The target is bacterioferritin from Pseudomonadota.

Target sequence: MKGDKKIIDILNALLAGELTAVDQYLIHGEMYADMGLNQLAEKSLHESDHERQHARAIIQRILFLEGKPDLSQREGLKIGKTVPDMLKSDLAVEYKVDGELKKAIAACEKAQDYVTREMLVVQLDDTEMDHAYFLEKQLKLIEMVGLENYQQSQMGSTPV

Starting minibinder sequence: REDFDEFAARRAREAGVSDEDIARFLEKLAKLLDDEERELIYGFLENVKNSEYIRSFVRRILAQ

A model of the two together, with the target as the first chain:
């Protein structure tokens, strides 16, 4: 089905953001694992896979609309050096993607592309309630218990 | 699932915190935390295995 070029361009911009999230969660996930923070590592690697599923859905929609997937305008990663910096950097990506999804949903509504809009609404819900909210909770928990206590709680099972 | 106050008291007692300090600790948690924050702390206390970090958290709260 031949799609609206404006919608295809918006989907390619979102694809770049989603694949940035994939790579950033992957790198932070492996860094958490290297630090022995196994619970954070598992969550971050899971979020990398989840963002990849978002990216796949976008690519599949672009192809259905007879568009060409394109990552030529991708920004560099912002890899944190400490646990709070990694969490904050991931949250900044989620806030940027949240804003872009909202604009894309409005554009889909205006173009009467209801199928693309519905897909993006599901991804917006994941971005806010699954990804951003989790990261906000972790940063809040660090404030409440302190960084050293928080990091210990993320190591999983350890000998007493 | 255990009640928050019962769970927090049990974890502190297992870590060797005195009953007097446990009572003060619970009183401060009740003043400091809303329902969402209590859920976050419940999860933290479930995940921490080393009693040293439970005592550290109790001291942090008592210093508030």
């Amino acid at each position: 089905m031949k799609g609206d070029k404006k919608i295809i361009d918006i989907l390619n911009a979102l694809l770049a953001g989603e694949l940035t999230a994939v790579d950033q969660y992957l790198i932070h996930g492996e860094m958490y694992a290297d630090m022995g923070l196994n619970q954070l590592a598992e969550k971050s690697l899971h979020e990398s896979d989840h963002e990849r599923q978002h990216a796949r859905a976008i690519i599949q929609r672009i192809l259905f609309l007879e568009g060409k997937p394109d990552l030529s305008q991708r920004e560099g990663l912002k890899i944190g050096k400490t646990v709070p910096d990694m969490l904050k950097s991931d949250l900044a990506v989620e806030y940027k993607v949240d804003g872009e999804l909202k604009k894309a949903i409005a554009a889909c509504e205006k173009a009467q592309d209801y199928v693309t809009r519905e897909m993006l609404v599901v991804q917006l819900d994941d971005t806010e309630m699954d990804h951003a909210y989790f990261l906000e909770k972790q940063l809040k928990l660090i404030e409440m218990v302190g960084l050293e206590n928080y990091q210990q709680s993320q190591m999983g099972s350890t000998p007493v | 699932r255990e009640d928050f106050d019962e769970f927090a008291a049990r974890r502190a007692r297992e870590a060797g915190v005195s009953d007097e300090d446990i009572a003060r600790f619970l009183e401060k948690l009740a003043k400091l935390l809303d329902d969402e924050e209590r859920e976050l702390i419940y999860g933290f206390l479930e995940n921490v295995k080393n009693s040293e970090y439970i005592r550290s958290f109790v001291r942090r709260i008592l210093a508030q």

All structures and binding outcomes here are computed predictions, and none is an experimental measurement.

Does binding rise after E37Y/F44M?

Prediction: No, it falls steeply. Both positions lie in the binder's third helix, where Glu37 forms a salt bridge with target Lys140 and rests against Met144, while Phe44 meets target Leu141, Val145, Asn149 and Ser153. The variant cannot be placed reliably on the target. Losing the charge or losing the phenylalanine ring could each be responsible, and the starting design remains the incumbent, the best so far.

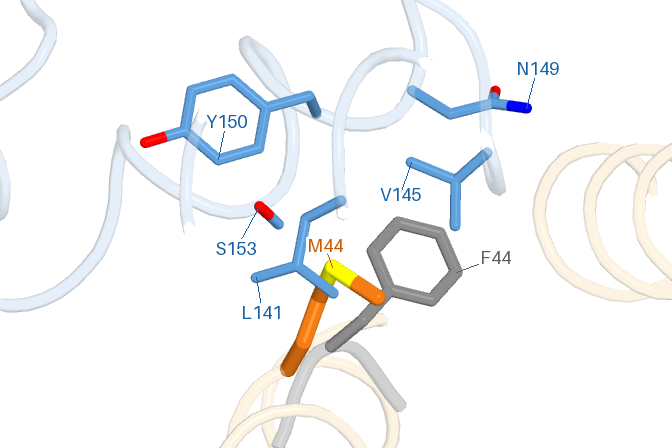
F44M beside target Leu141, Val145, Asn149 and Ser153, with the old side chain gray, the new one orange and target residues blue. The close-ups each come from a single predicted structure, whose polar contacts are dashed; the text counts only contacts that most of the models share.

Does V48A/Y53E retain, exceed or fall short of the incumbent's binding?

Prediction: It falls far short. Binder Val48, in a loop, leans on target Ser153, and Tyr53, in the fourth helix, lies against target Glu148, Asn149 and Gln152. Alanine offers less surface, and glutamate may be repelled by Glu148, though there is no trustworthy bound arrangement to inspect. Neither replacement is kept.

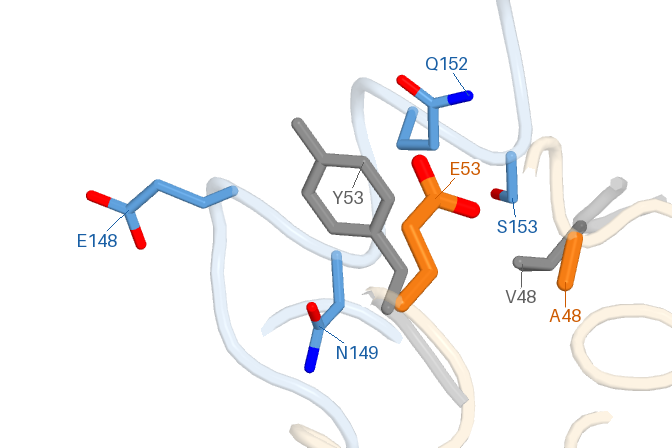
V48A/Y53E overlaid on the earlier design's pose, near target Glu148, Asn149, Gln152 and Ser153.

With L33E/Y53E, is binding tightened or loosened?

Prediction: Greatly loosened, by the look of it. The binder's loop residue Leu33 only grazes target Met144, while Tyr53 again gives up its ring for an acid near target Glu148. Where this variant would sit is uncertain, and it is dropped. Suspicion falls on the recurring Y53E, but neither step tests it alone.

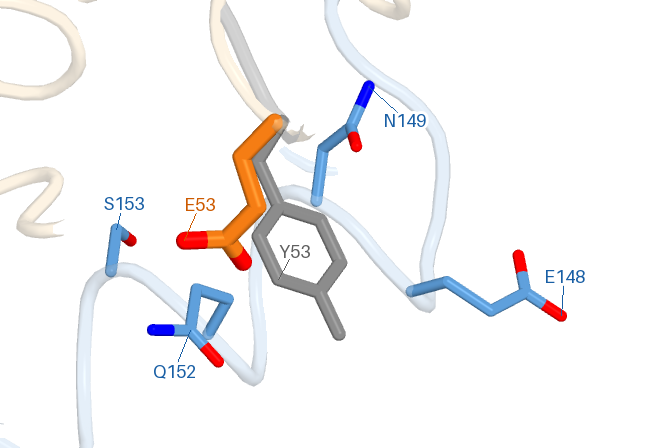
Y53E superimposed on the earlier design's pose, with target Glu148, Asn149, Gln152 and Ser153.

Is L40E/F57N the better binder here?

Prediction: No, it is expected to be far worse. Leu40, in the binder's third helix, nestles against target Lys137, Lys140 and Met144, and Phe57, in the fourth, covers target Val145. Polar replacements plausibly suit these surfaces poorly, since even lysine has a long hydrocarbon stem. No convincing complex emerges, and the incumbent stands.

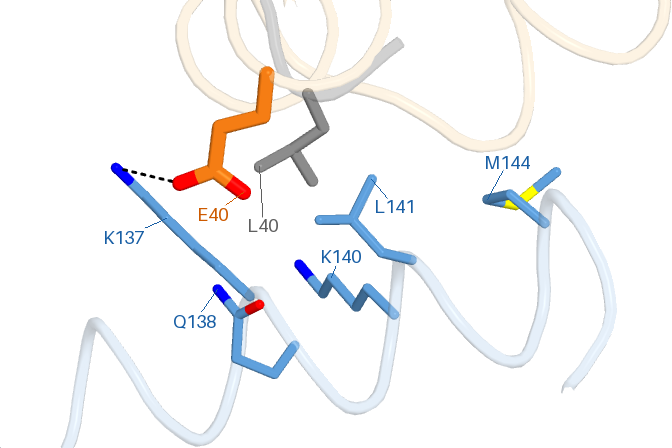
L40E among target Lys137, Lys140, Leu141 and Met144.

How does E37W/I41S compare with the incumbent?

Prediction: It probably underperforms by a wide margin. Binder Glu37 and Ile41, a turn apart on the third helix, both touch target Met144. Tryptophan cannot make the glutamate's salt bridge to target Lys140, and serine offers little nonpolar surface. Either may explain why the variant finds no dependable placement, and both are discarded.

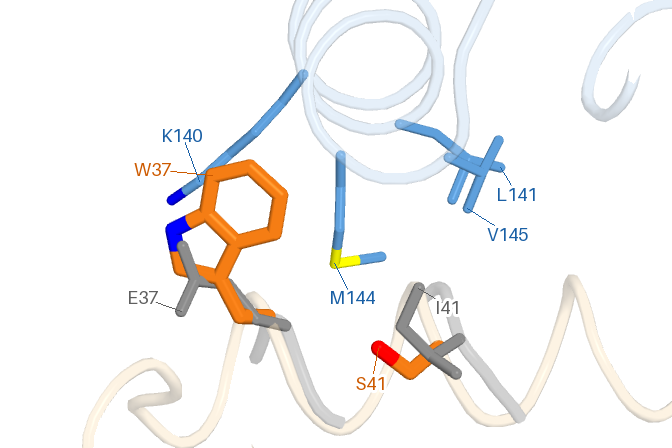
E37W/I41S with target Lys140, Leu141, Met144 and Val145.

Does E36Y/F57I strengthen or weaken binding?

Prediction: It weakens binding sharply. Glu36, on the binder's third helix, lies against target Tyr133 and hydrogen bonds to it, while binder Phe57 contacts target Val145. Tyrosine may not reproduce that bond, and branched isoleucine may not reach as far as the ring. The modelled complex is too uncertain to tell, and the incumbent stays.

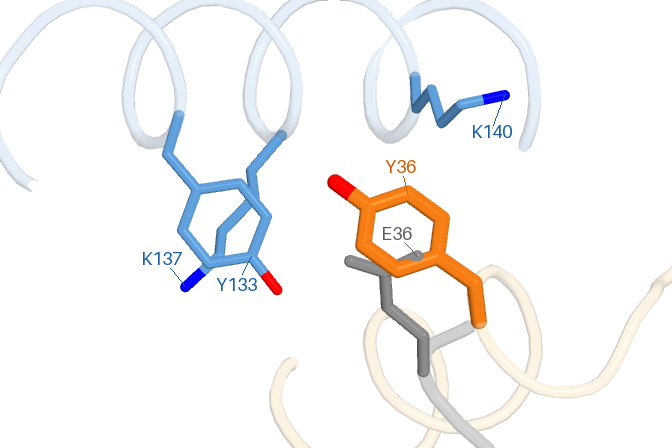
E36Y near target Tyr133, Lys137 and Lys140.

Does binding rise after K49Q/I54V?

Prediction: Yes, it rises. The binder's loop residue Lys49 brushes target Thr158, and the neutral glutamine brushes target Gln152 instead. Position 54, in the fourth helix, has no lasting target contact as either isoleucine or the smaller valine. These contacts do not explain the gain, and neither replacement can be credited alone. Both are carried forward in the new incumbent.

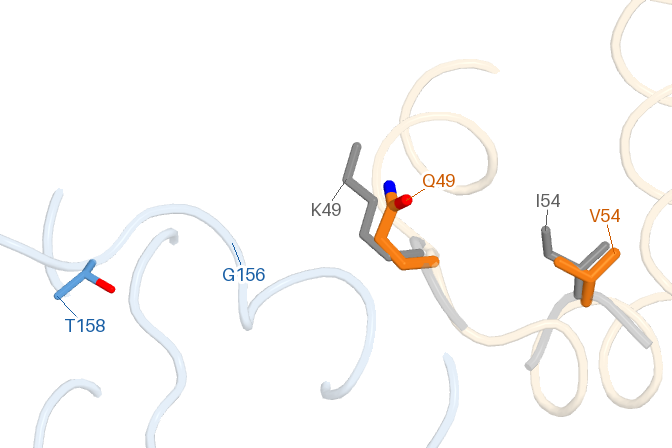
K49Q/I54V with target Gly156 and Thr158.

Does E37Q/F44D retain, exceed or fall short of the incumbent's binding?

Prediction: It falls short by a long way. Binder Gln37 still touches target Met144 but loses Lys140, salt bridge included. Asp44 keeps target Leu141 and hydrogen bonds to Ser153, yet gives up Val145 and Asn149.

Elsewhere, binder Ile41 gains target Val145, and binder Val48 and Asn50 reach target Gln152, while binder Tyr53 leaves Gln152 and Ser56 loses its hydrogen bond to target Asn149. The new contacts apparently cannot compensate, perhaps because a charge is costly to bury beside leucine. The pair is dropped.

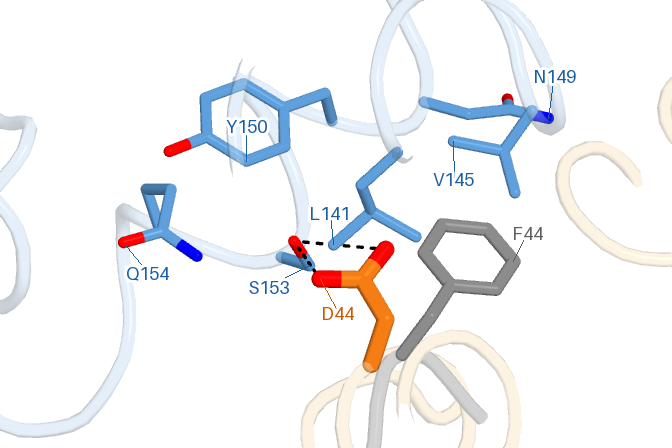
F44D facing target Leu141, Val145, Asn149 and Ser153.

With L40Y/F44V, is binding tightened or loosened?

Prediction: Much loosened, it seems. In the incumbent, Leu40 rests on target Lys137 and Met144, with binder Phe44 one helical turn along. The replacements add bulk at the first site and remove it at the second, which may spoil the fit even though both side chains remain largely nonpolar. The variant has no reliable docking position and is set aside.

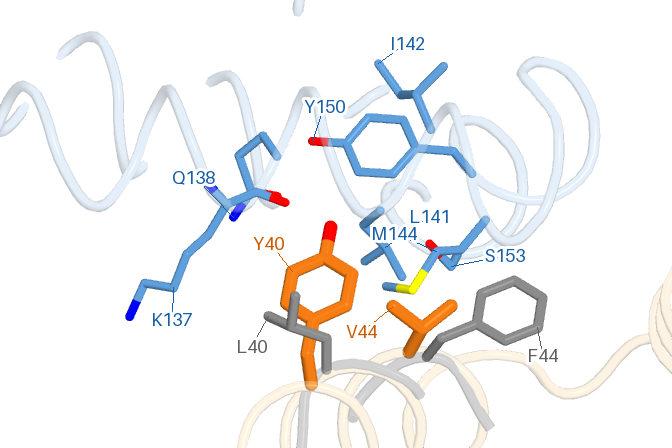
L40Y/F44V laid over the earlier design's pose, beside target Lys137, Leu141, Met144 and Ser153.

Is I41W/Y53T the better binder here?

Prediction: No, it is computed to be much worse. Binder Trp41 touches target Met144 as isoleucine does, and Thr53 keeps target Asn149 and Gln152 but no longer reaches Glu148. Packing also disappears between binder Glu36 and target Tyr133, and between binder Leu40 and target Met144. The large indole may displace its neighbours, or the tyrosine ring may be missed. The incumbent is unchanged.

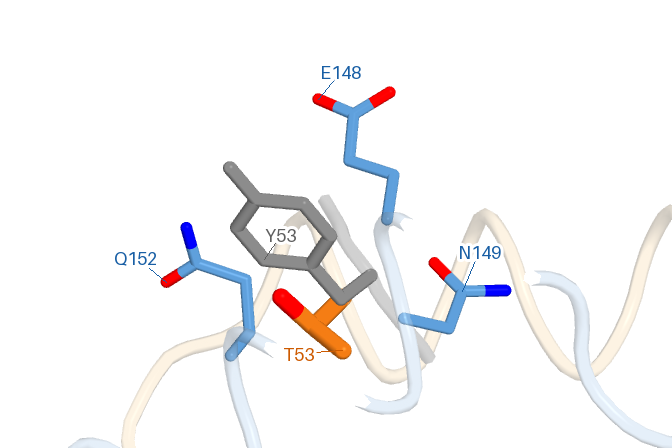
Y53T alongside target Glu148, Asn149 and Gln152.

How does L33Y compare with the incumbent?

Prediction: It probably outperforms it. Where leucine in this binder loop only skims target Met144, tyrosine settles against it. Aromatic rings pair well with methionine's polarizable sulfur, so the fuller contact is a reasonable explanation, even though binder Glu36 loses its packing against target Tyr133. As a lone replacement, L33Y earns the credit, and it joins the incumbent.

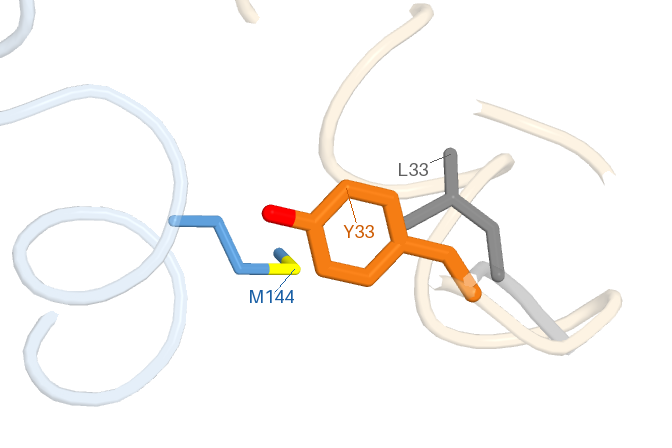
L33Y next to target Met144.

Does E14Q/D35A strengthen or weaken binding?

Prediction: Neither; binding stays about the same. Glu14 is in the binder's first helix and Asp35 in its third, and neither position engages the target consistently before or after. Removing these negative charges together seems to matter little, and the pair is not adopted.

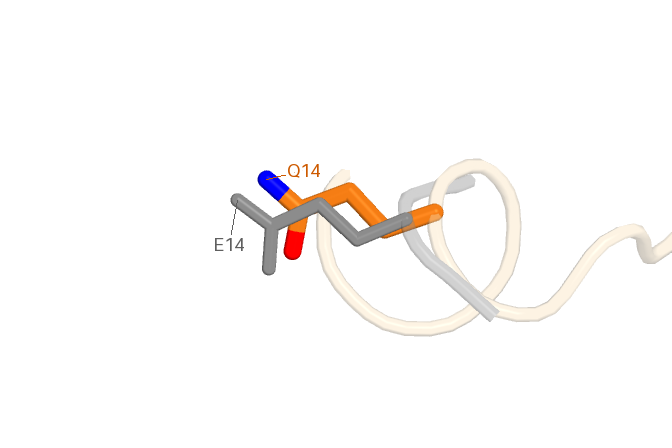
E14Q on the binder, with no target residue near enough to draw.

Does binding rise after E27A?

Prediction: No, it stays flat. Glu27, in the binder's second helix, has no persistent partner on the target, and neither does its replacement. Alanine suits a helix, so the charge is presumably removed without much disturbance. The incumbent keeps its glutamate.

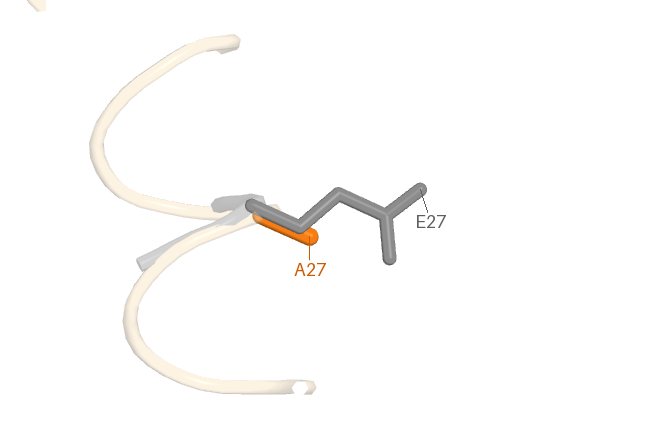
E27A, with no target residue within drawing range.

Does K31E retain, exceed or fall short of the incumbent's binding?

Prediction: It retains it. This replacement reverses a charge on the binder's second helix, but neither lysine nor glutamate makes sustained contact with the target. The interface appears indifferent to the sign of this charge, and Lys31 stays.

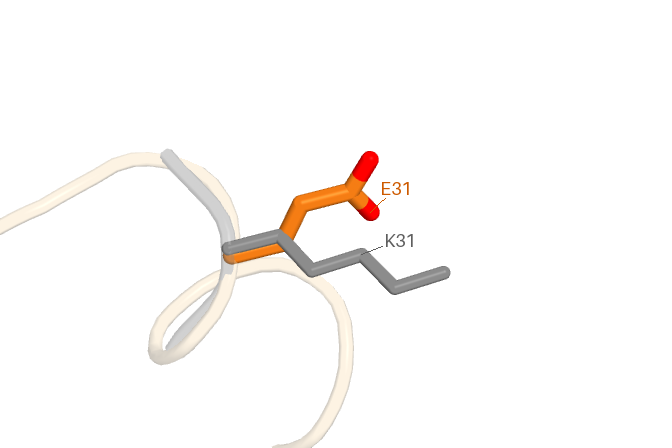
K31E, with no target residue close enough to appear.

With R60V, is binding tightened or loosened?

Prediction: Loosened, by the look of it. Arg60, in the binder's fourth helix, hydrogen bonds to the backbone of target Glu143 and Met144 and lies against Val145. A target helix ends here, and the free carbonyls at such an end suit arginine's positive tip. Valine's short side chain cannot donate those bonds and only grazes target Met144, Val145 and Asn149, which likely accounts for the loss. Arginine is kept.

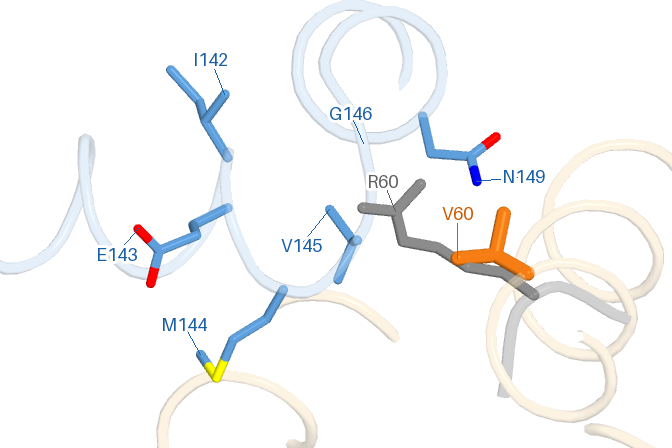
R60V near target Glu143, Met144, Val145 and Asn149.

Is F44L the better binder here?

Prediction: No, it comes out far worse. Binder Leu44 still meets target Leu141 and Ser153 but misses Val145 and Asn149. Binder Ser56 loses its hydrogen bond to target Asn149, and binder Asn47 leaves target Ser153 and bonds to target Gln39 through its backbone instead of its side chain.

A new hydrogen bond from binder Tyr33 to the target's Met144 backbone, and new packing of binder Leu40 against target Leu141, do not make up the difference. Nonpolar character alone seems insufficient without the ring's breadth, and Phe44 stays.

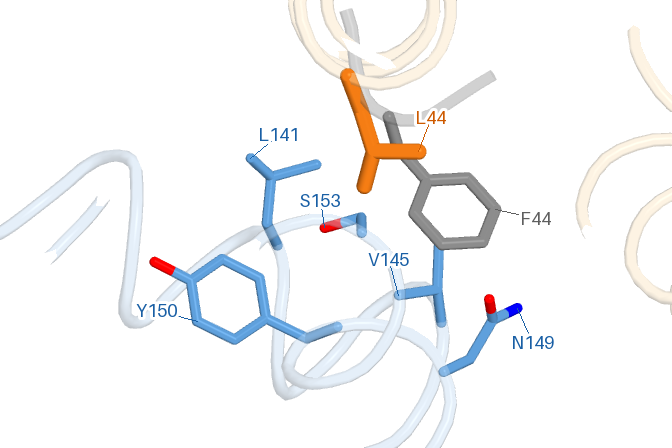
F44L amid target Leu141, Val145, Asn149 and Ser153.

How does Q49M/R60A compare with the incumbent?

Prediction: It probably underperforms badly. In the binder's loop, Gln49 now has no regular target contact, and methionine merely brushes target Gln152. Ala60 gives up all of arginine's interactions with target Glu143, Met144 and Val145, and the bond from binder Ser56 to target Asn149 also goes. Given R60V, losing arginine likely contributes, although Q49M may share the blame. Neither is kept.

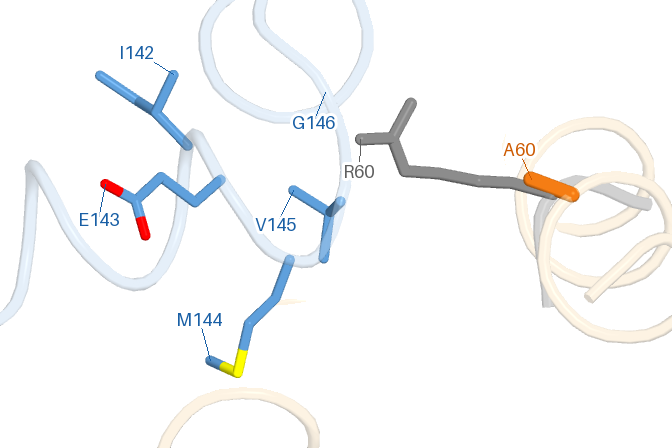
R60A with target Glu143, Met144, Val145 and Gly146.

Does E20D/L29T strengthen or weaken binding?

Prediction: Neither; modelled binding is roughly unchanged. Both replacements fall in the binder's second helix, one shortening an acid and the other making a nonpolar position smaller and more polar. Old and new side chains alike lack stable target contacts, which fits the outcome. The incumbent stands.

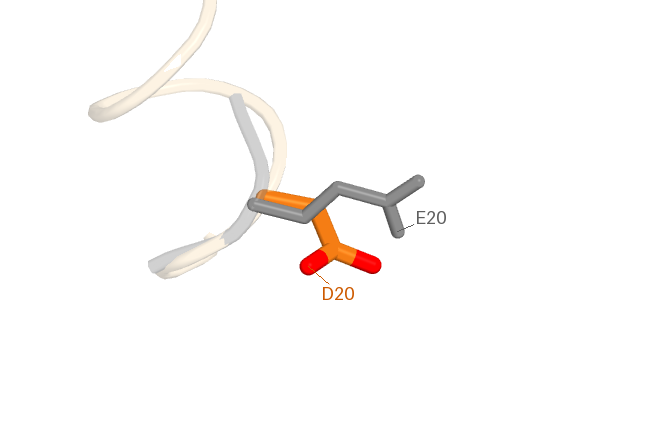
E20D, with no target residue nearby to show.

Does binding rise after F7Y/D35A?

Prediction: Yes, it rises. Neither position 7, in the binder's first helix, nor position 35, in its third, holds a target contact before or after, and binder Val48 loses its packing against target Ser153. The contacts therefore leave the gain unexplained. D35A makes no clear difference when paired with E14Q, which hints at a role for the added hydroxyl of Tyr7, but F7Y is never tested alone. Both replacements are carried forward.

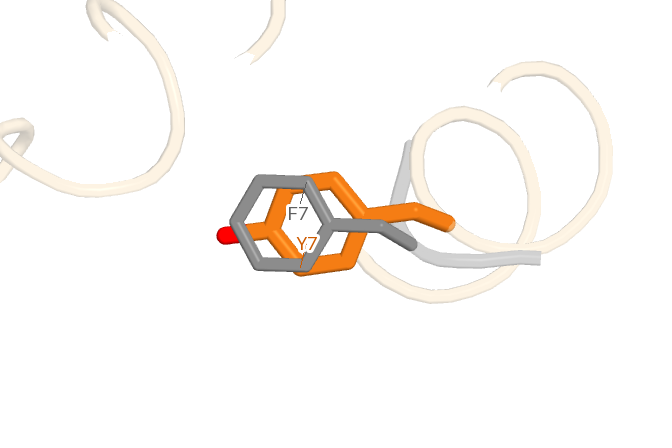
F7Y, with no target residue close enough to include.

The best design overall is F7Y/L33Y/D35A/K49Q/I54V, predicted to bind far better than the start, with a confidently modelled interface.

Final sequence: REDFDEYAARRAREAGVSDEDIARFLEKLAKLYDAEERELIYGFLENVQNSEYVRSFVRRILAQ

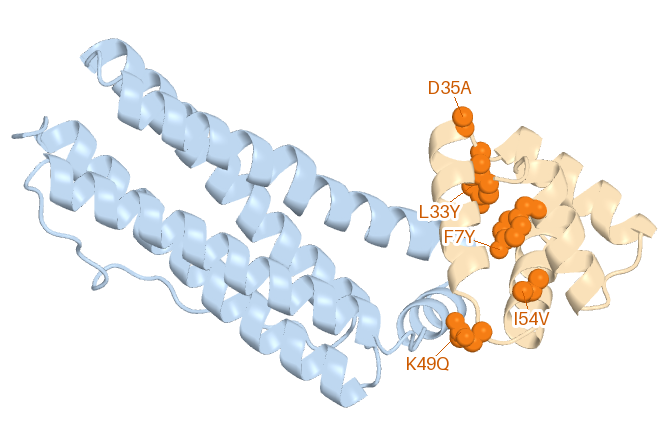
The whole final complex, with the target pale blue, the binder pale orange and side chains that differ from the start as orange spheres.

What, then, does this target want? The predictions favor nonpolar cover for its Leu141, Met144 and Val145, supplied mainly by the binder's third and fourth helices. Single replacements give the clearest preferences: phenylalanine at binder position 44, where even leucine falls far short; arginine at 60, reaching the backbone of target Glu143 and Met144; and tyrosine at 33, against target Met144.

Paired replacements suggest, less firmly, keeping the binder's aliphatic Leu40 and Ile41, its aromatic Tyr53 and Phe57, and its acidic Glu36 and Glu37, which face target Tyr133 and Lys140 respectively. The final model also preserves hydrogen bonds from binder Asn47 to target Gln39 and from binder Ser56 to target Asn149, though no step tests either position.

The predictions disfavor shrinking the interface rings, shortening Arg60, or putting acids against the target's nonpolar patch or near its Glu148, and extra bulk at binder positions 37, 40 and 41 is suspect too. They favor preserving this central surface while varying its rim and the positions away from the target.